# Reading an antibody interface with a DUF3850 protein

The target is a DUF3850 domain-containing protein from Acetobacteraceae, possibly a single domain of it.

Target sequence: MRATHELKVSPVYYGSLVDRTKTAEVRLNDRCYQVGDICVLRPYNKSLGFLSEGIVREITHILYHQEFEGLAPNYVMLSFGAAP

Starting antibody Fv, numbered sequentially along each chain: VH: QVHLEESGGGLVKPGGSLRLSCVASGFTFSKSEMSWIRQAPGKGLEWLSYIDPYGNSTSNADSMKGRFTISRDNARSSLYLQVHSLRVEDTAVYYCARGTYDYEDRVLYITHWGQGTLVTVSS VL: QSALTQPPSASGTPGQRVTISCSGSSSNIRVLIVHWYQQLPGTAPKLLIYSFIDRPSGVPDRFSGSRSGTSASLAISGLRSEDEADYYCAAYIGPTRSLVFGTGTKVTVL

Computed backbone of the complex, before any changes:
């Protein structure tokens, strides 16, 4: 029962997500993320909308705000690996 | 009204040093990213350096390393640029600039500029 | 360490539309969010357009921004003599936490 999430990512860091020098995203846990879920990471600008079709990644780990005081309430850090 | 007032420019000989200052008003200085940008006569804009709100992190253009040091004093709402080993090609108007960080797009862009202070490096 | 490239000049007669391009290291996988600055003769630059298309309060709607492919553009419609100025695009480079300005375009009203 794996979900697919379409996620808006900053265009200025999108290239780093593509080449995997950036492998994580911090965001509000508004989607009930689970390890093994698929994320479509699409560069998004608030004025122009989605800028491309993006890339596909799998959630390999989730750090919840309860586990680390540096995360704001209801935020998580999603760690990504290659899509299956 | 956002206001940025640069000072400390003037005529200096090659090899000399200057400390440029910028006094800010009309916004919460301690919460703003600040930059120095210069413009040689008849030339384009060149970003030099920026400093985060607390002064914990700076970023510098590669061409400025070792000669220019940005700093801030939040108690005085002031931004500084220490320039050393000045060369004729450093002749420019130097602008103090206020940035805004857009957390949605994760970008920094300049929203307000001072009037600039002229630095002339000449024998 | 790529610069943003603009044409050195552009011109038009009053009432015409002038378009200025901004091109650089933007690609299919590296997208730069482009801002535009106007510098009137003898003055400091001011923010004209941010985030490709957004106008700050007080900027007339005859100034517009756009993005096409890997390039951004500024358009000035209904050209007026007071639009004679230098125009710079700019972007923030996230990985290096740096700013870059375009090479600048002098707009002349004929």
């Amino acid at each position: 029962m794996r979900a697919t999430h379409e996620l808006k990512v900053s265009p200025v860091y999108y290239g780093s997500l593509v080449d995997r020098t950036k492998t994580a995203e911090v965001r509000l846990n508004d989607r009930c993320y689970q390890v093994g879920d698929i994320c479509v990471l699409r560069p998004y600008n608030k004025s122009l909308g989605f800028l491309s079709e993006g890339i596909v990644r799998e959630i390999t780990h989730i750090l919840y705000h309860q586990e680390f005081e540096g995360l704001a309430p209801n935020y998580v850090m999603l760690s990504f690996g290659a899509a299956p | 009204q956002v206001h940025l007032e640069e000072s400390g420019g003037g005529l200096v000989k090659p090899g000399g040093s200057l400390r440029l200052s910028c006094v800010a008003s009309g916004f919460t200085f301690s919460k703003s990213e600040m930059s120095w940008i210069r413009q040689a006569p008849g030339k384009g804009l060149e970003w030099l350096s920026y400093i985060d709100p607390y002064g914990n992190s700076t970023s510098n253009a590669d061409s400025m390393k070792g000669r220019f040091t940005i700093s801030r004093d939040n108690a005085r709402s002031s931004l500084y640029l220490q320039v050393h080993s000045l060369r004729v090609e450093d002749t420019a108007v130097y602008y103090c600039a206020r940035g805004t960080y857009d957390y949605e797009d994760r970008v920094l862009y300049i929203t307000h500029w001072g009037q600039g202070t002229l630095v002339t490096v000449s024998s | 360490q790529s610069a943003l490239t603009q044409p050195p000049s552009a011109s038009g007669t009053p009432g015409q539309r002038v378009t200025i391009s901004c091109s650089g290291s933007s690609s299919n996988i590296r997208v730069l969010i482009v801002h535009w600055y106007q510098q009137l003769p003898g003055t400091a630059p001011k923010l004209l357009i941010y985030s490709f298309i957004d106008r700050p309060s007080g900027v007339p709607d005859r100034f517009s921004g756009s993005r096409s492919g890997t390039s951004a553009s500024l358009a000035i419609s209904g050209l007026r003599s007071e639009d004679e100025a230098d125009y710079y695009c700019a972007a923030y480079i996230g990985p290096t936490r740096s700013l870059v300005f375009g090479t600048g375009t002098k707009v002349t009203v004929l």

Nothing here is measured: all structures and effects on binding are computational predictions.

## CDR-H3, CDR-L1 and CDR-L3

What happens when heavy-chain D102->N is paired with light-chain I29->M? D102 forms a salt bridge with target K46, while I29 rests against target V18 and shares a backbone hydrogen bond with G15.

Result: The variant is inferior by the score, and the starting design remains the incumbent. No reliable binding position emerges. Asparagine lacks the charge that complements K46, a possible cause, but the swaps cannot be judged separately.

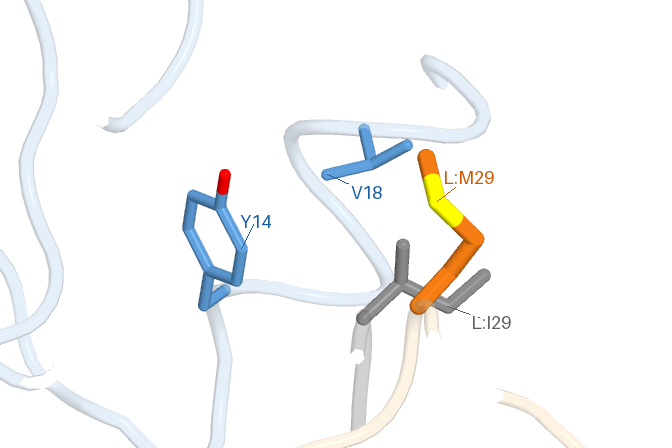
Light-chain I29->M near target Y14 and V18, with the old side chain gray, the new one orange and target residues blue. In every panel, a dashed line is a polar contact in that particular model; some don't hold up in repeat predictions, and the text doesn't count them.

How does heavy-chain D105->Y fare alongside light-chain G94->P? D105 hydrogen-bonds to target N45 and, through backbone, to S10. G94 only grazes target V12 and Y13.

Result: The pair is predicted to be harmful and is dropped. Its placement on the target is uncertain. Tyrosine may crowd a compact polar site, or proline may distort CDR-L3.

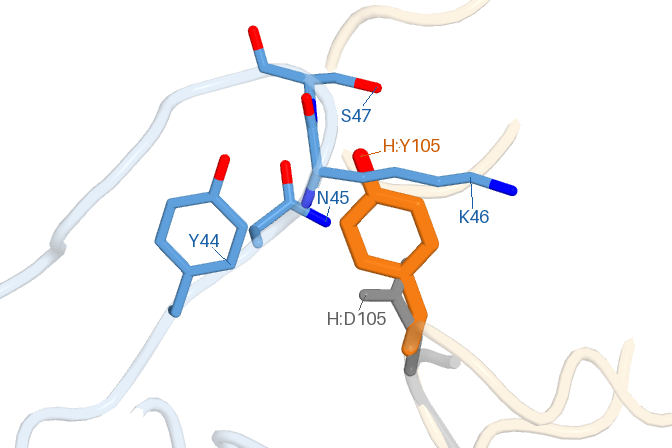
Heavy-chain D105->Y near target Y44, N45, K46 and S47, with the variant overlaid on the earlier design's pose.

What comes of light-chain V31->Y with light-chain I93->E? V31 lies against target P11 and L51, whereas I93 makes no lasting target contact.

Result: Superior by the score, this variant becomes the incumbent. Y31 keeps both partners and also reaches target Y14 and P43, while E93 stays clear. A broad ring covering more nonpolar surface is the likely explanation, although an indirect contribution from E93 remains possible.

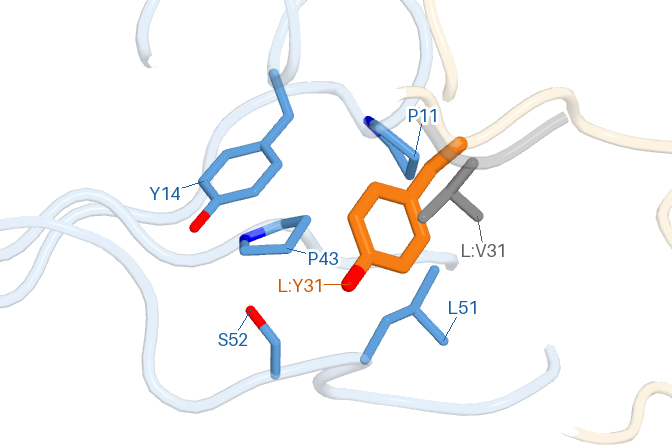
Light-chain V31->Y among target P11, Y14, P43, L51 and S52.

## Light-chain F52 and the heavy-chain loops

What if heavy-chain K31->P accompanies light-chain F52->L? K31, in CDR-H1, has no regular partner on the target. F52, in CDR-L2, leans on target N45 and L48.

Result: The incumbent stays, as these swaps are predicted to be harmful. The model cannot place the variant with confidence. Proline could strain its loop, and leucine offers less surface than phenylalanine.

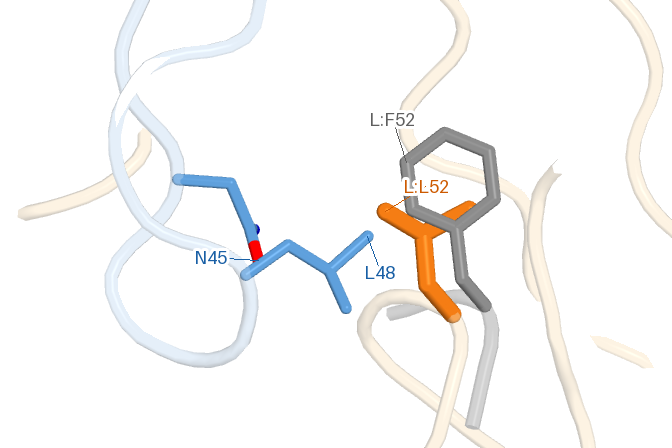
Light-chain F52->L, from the double swap, beside target N45 and L48.

What does light-chain F52->L do alone, replacing that same ring against target N45 and L48?

Result: It is inferior by the score and is not kept. L52 holds on to L48 but loses N45. Hydrogen bonds from light-chain S51 to N45 and heavy-chain D105 to the K46 backbone also vanish, as does the light-chain I29 contact with V18. The ring may therefore brace its neighbors. This variant does dock, which hints that heavy-chain K31->P contributed to the previous uncertain placement.

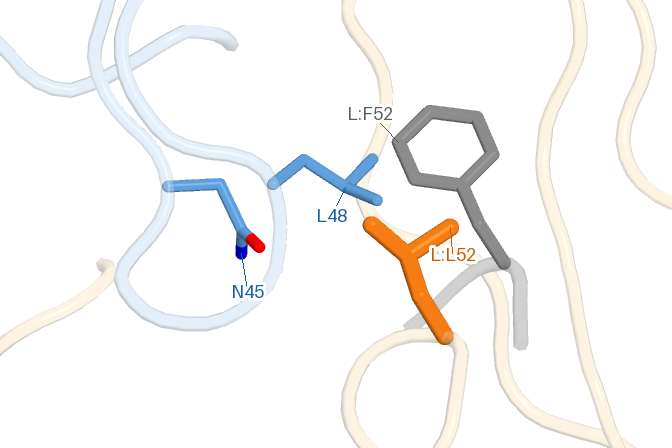
Light-chain F52->L alone, beside target N45 and L48.

How does the interface respond to heavy-chain R106->Q? The arginine sits against target S10 and Y13. In the starting design, it also formed a salt bridge with target E25 and lay near the similarly charged K22.

Result: The swap is predicted to be helpful, giving a new incumbent. Q106 retains the S10 and Y13 contacts. Neutral glutamine may supply the same packing without bringing positive charge toward K22, though that repulsion is evident only in the starting model.

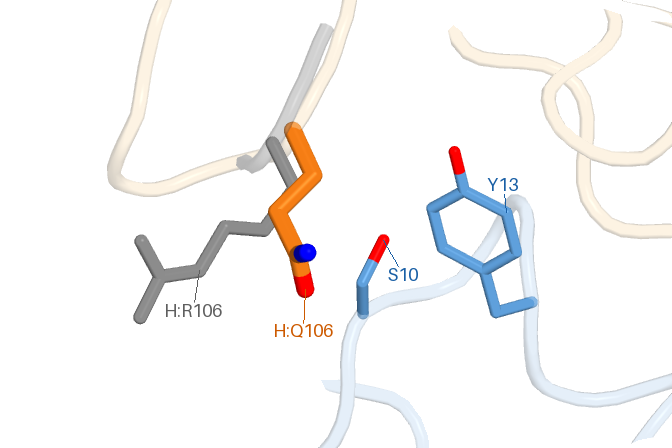
Heavy-chain R106->Q next to target S10 and Y13.

What follows from heavy-chain Q106->H together with light-chain Y31->V? Q106 touches target S10 and Y13, and Y31 now spans target P11, Y14 and L51.

Result: By the score, the variant is far inferior, so Q106 and Y31 stay. H106 keeps its partners, but V31 reaches only P11. Light-chain I33 also loses target V12, and light-chain P95 loses Y13. The shrinking footprint points toward the missing tyrosine, without clearing histidine.

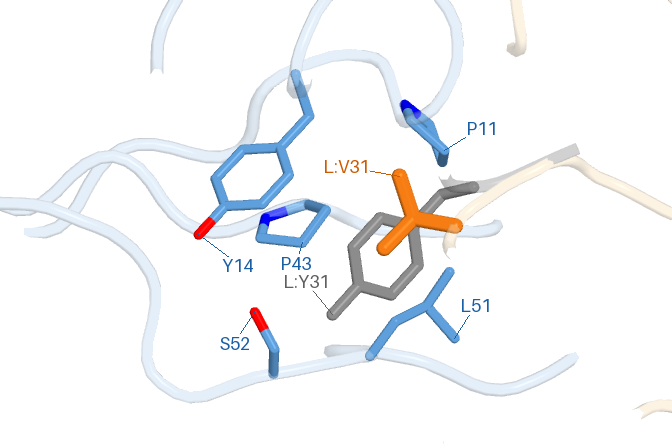
Light-chain Y31->V among target P11, Y14, P43, L51 and S52.

## Around target V12, Y13 and K46

What difference does one methylene make in heavy-chain D105->E? The aspartate hydrogen-bonds to target S10, N45 and the backbone of K46.

Result: The swap is predicted to be harmful, and aspartate stays. E105 preserves those bonds and adds packing on N45 and K46. However, light-chain I33 loses target V12, and light-chain S51 loses its bond to S47. The longer side chain may nudge the partners out of alignment, so a local gain carries a cost elsewhere.

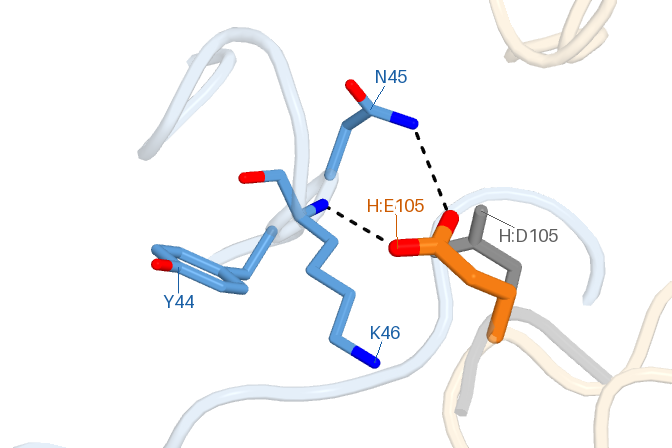
Heavy-chain D105->E beside target Y44, N45 and K46.

What happens with light-chain G94->F, where glycine just brushes target V12 and Y13?

Result: This variant proves inferior by the score and is set aside. F94 settles against Y13, but its neighbor P95 loses that same residue. The light-chain I33 contact with V12 and S51 bond to S47 disappear too. The ring seems to displace existing contacts as it makes its own.

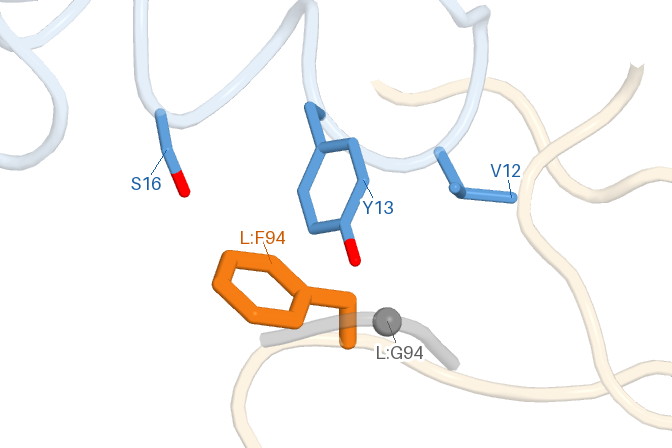
Light-chain G94->F near target V12, Y13 and S16.

Consider heavy-chain Y101->N. What is the effect of replacing a CDR-H3 tyrosine that has no persistent target contact?

Result: The change is predicted to be very harmful and is discarded. No dependable docking arrangement is found. Direct contacts do not explain this, but the ring may support the loop that presents heavy-chain D102, E104 and D105.

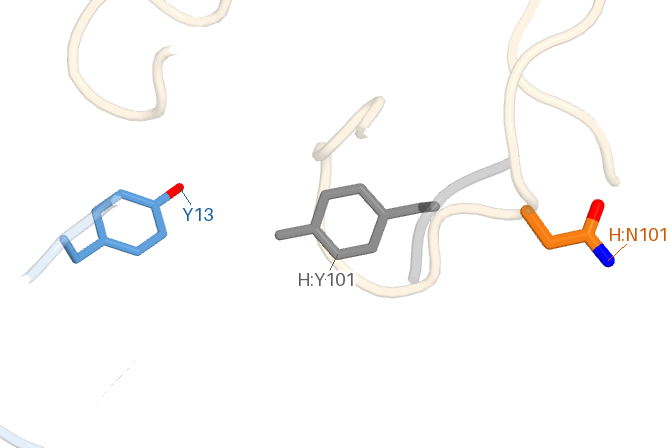
Heavy-chain Y101->N near target Y13, with the variant overlaid on the earlier design's pose.

## CDR-L2 and its surroundings

How does light-chain F52->L behave in the company of light-chain I29->T? F52 covers target N45 and L48, while I29 now only skims target Y14 and G15.

Result: The incumbent holds, with the variant inferior by the score. T29 makes no stable contact, and L52 again keeps only L48. Light-chain S51 loses its bonds to N45 and S47, and light-chain I33 loses V12. This resembles F52->L alone, suggesting that leucine explains at least part of the decline.

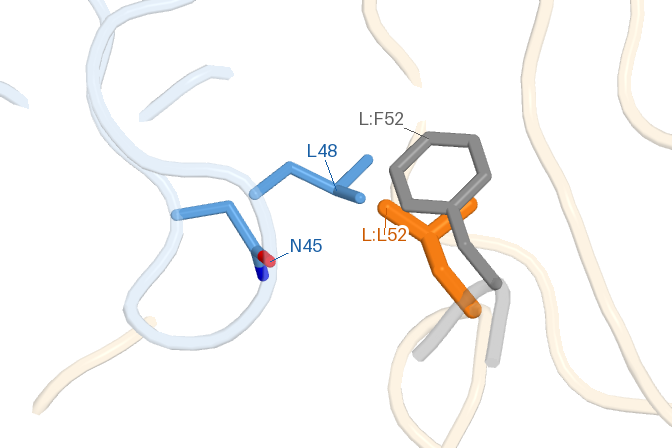
Light-chain F52->L, from the variant with I29->T, beside target N45 and L48.

What about light-chain F52->Y combined with heavy-chain E104->N? F52 meets target N45 and L48, and E104 lies along target K46.

Result: Together they are predicted to be strongly harmful, and neither is kept. Y52 retains both partners, but N104 falls away from the target. Light-chain Y31 loses L51, and light-chain S51 loses its S47 bond. Removing an acid beside K46 may be costly, or the added hydroxyl may disturb the light-chain fit.

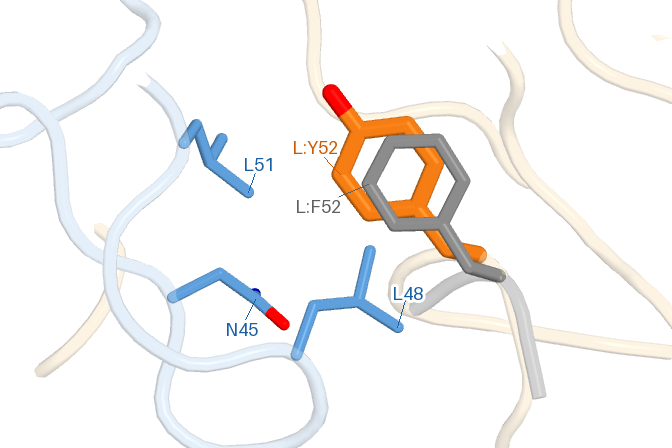
Light-chain F52->Y near target N45, L48 and L51.

What if two rings become polar side chains, through light-chain Y31->R and F52->Q? Y31 contacts target P11, Y14 and L51, and F52 contacts N45 and L48.

Result: The variant is far inferior by the score, and both rings stay. R31 only grazes P11, V12 and G15, and Q52 scarcely reaches N45 and L48. Light-chain S51 loses both hydrogen bonds, and light-chain I53 leaves L48. Flexible polar groups probably cover this largely nonpolar surface poorly.

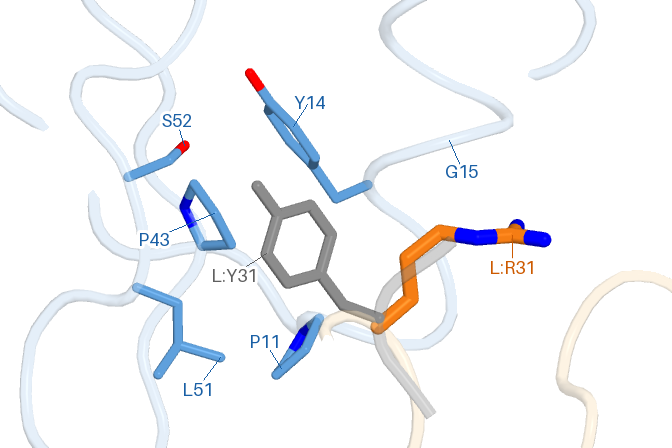
Light-chain Y31->R among target P11, Y14, G15, P43, L51 and S52.

## Along the target helix at P11

How do light-chain I29->L and G94->S fare together? I29 lightly touches target Y14 and G15, as G94 does V12 and Y13.

Result: They are predicted to be harmful, leaving the incumbent in place. S94 packs against V12 and Y13, while L29 has no steady partner. In the light chain, S27 gains a hydrogen bond to target D19, F52 reaches L51 and Y92 reaches V12. Meanwhile, Y31 loses P11 and L51, and I33 loses V12. The losses may outweigh the gains, though neither swap is isolated.

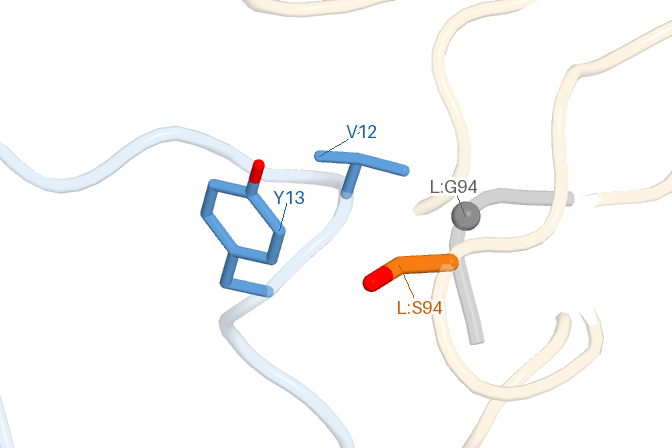
Light-chain G94->S next to target V12 and Y13.

What comes of light-chain N28->K and L32->A, at two CDR-L1 positions without consistent target contacts?

Result: This variant is superior by the score and takes over as the incumbent. K28 just brushes target V12, and A32 brushes P11. Light-chain Y31 trades P11 and L51 for G15, S27 bonds to D19, and F52 reaches L51. The loop may have resettled, but most of these shifts also appear in the preceding variant, so they cannot alone explain the gain. One difference is that light-chain I33 keeps V12.

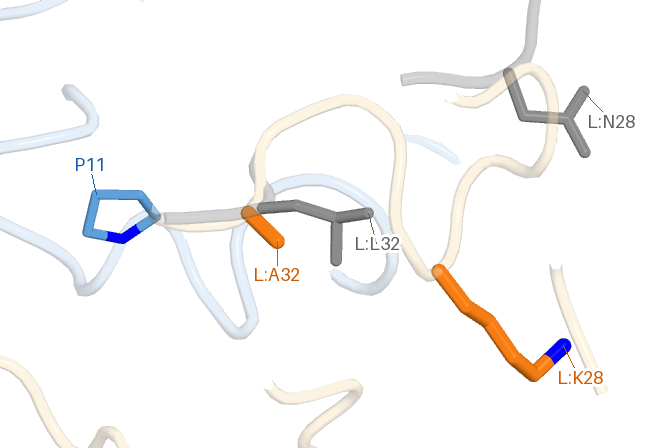
Light-chain N28->K and L32->A near target P11, with the old binder overlaid on the new pose.

What happens when heavy-chain V107->D puts an acid in place of a valine resting on target V12?

Result: The swap is predicted to be helpful and joins the incumbent. D107 still touches V12, and heavy-chain D102 gains packing against target K46. Aspartate is no obvious partner for valine, so the local contact does not explain the outcome. A subtle adjustment of CDR-H3 might.

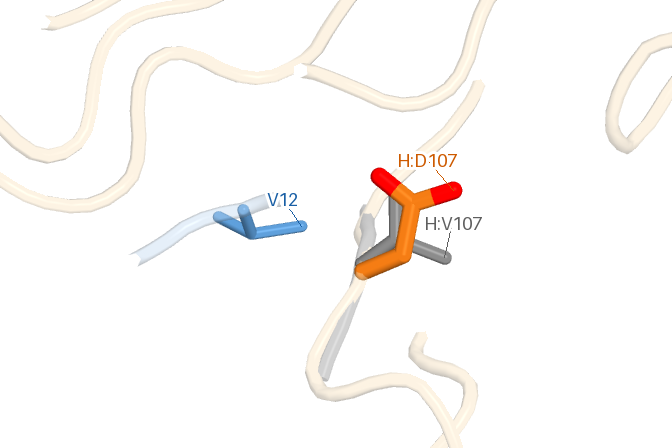
Heavy-chain V107->D beside target V12.

## What the target asks of a binder

The best design carries heavy-chain R106->Q and V107->D with light-chain N28->K, V31->Y, L32->A and I93->E. It is far superior to the start by the score, and its interface is predicted with confidence.

Final sequence: VH: QVHLEESGGGLVKPGGSLRLSCVASGFTFSKSEMSWIRQAPGKGLEWLSYIDPYGNSTSNADSMKGRFTISRDNARSSLYLQVHSLRVEDTAVYYCARGTYDYEDQDLYITHWGQGTLVTVSS VL: QSALTQPPSASGTPGQRVTISCSGSSSKIRYAIVHWYQQLPGTAPKLLIYSFIDRPSGVPDRFSGSRSGTSASLAISGLRSEDEADYYCAAYEGPTRSLVFGTGTKVTVL

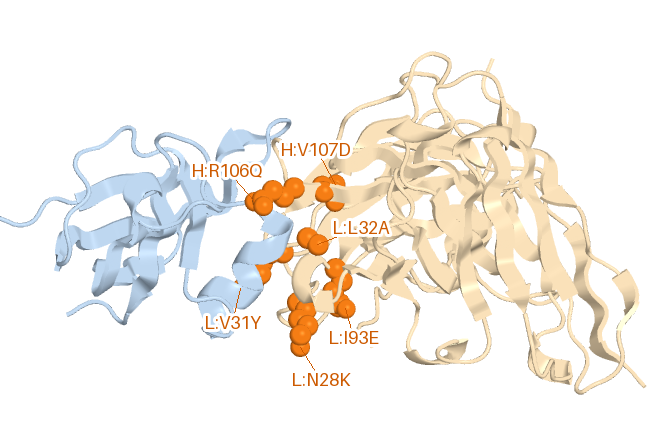
The whole final complex, with the target pale blue, the binder pale orange and side chains that differ from the start as orange spheres.

The predictions favor acidic heavy-chain residues around target K46: D102 for the salt bridge, E104 alongside, and a short D105 bonding to S10, N45 and the K46 backbone. They prefer glutamine to arginine at heavy-chain 106, against target S10 and Y13, and aspartate to valine at 107.

In the light chain, they favor rings: Y31 on target Y14 and G15, and F52 across N45, L48 and L51. Light-chain I33, Y92 and P95 cover target P11 to Y13, while I53 and R67 flank L48. Small polar side chains complete the modelled fit, with light-chain S51 and D54 bonding to target S47, S51 also to N45, and S27 to D19.

The predictions argue against shrinking light-chain F52, adding bulk at light-chain G94 or lengthening heavy-chain D105. They also favor keeping light-chain Y31, though it changes only in paired swaps, and heavy-chain Y101, even without a steady contact.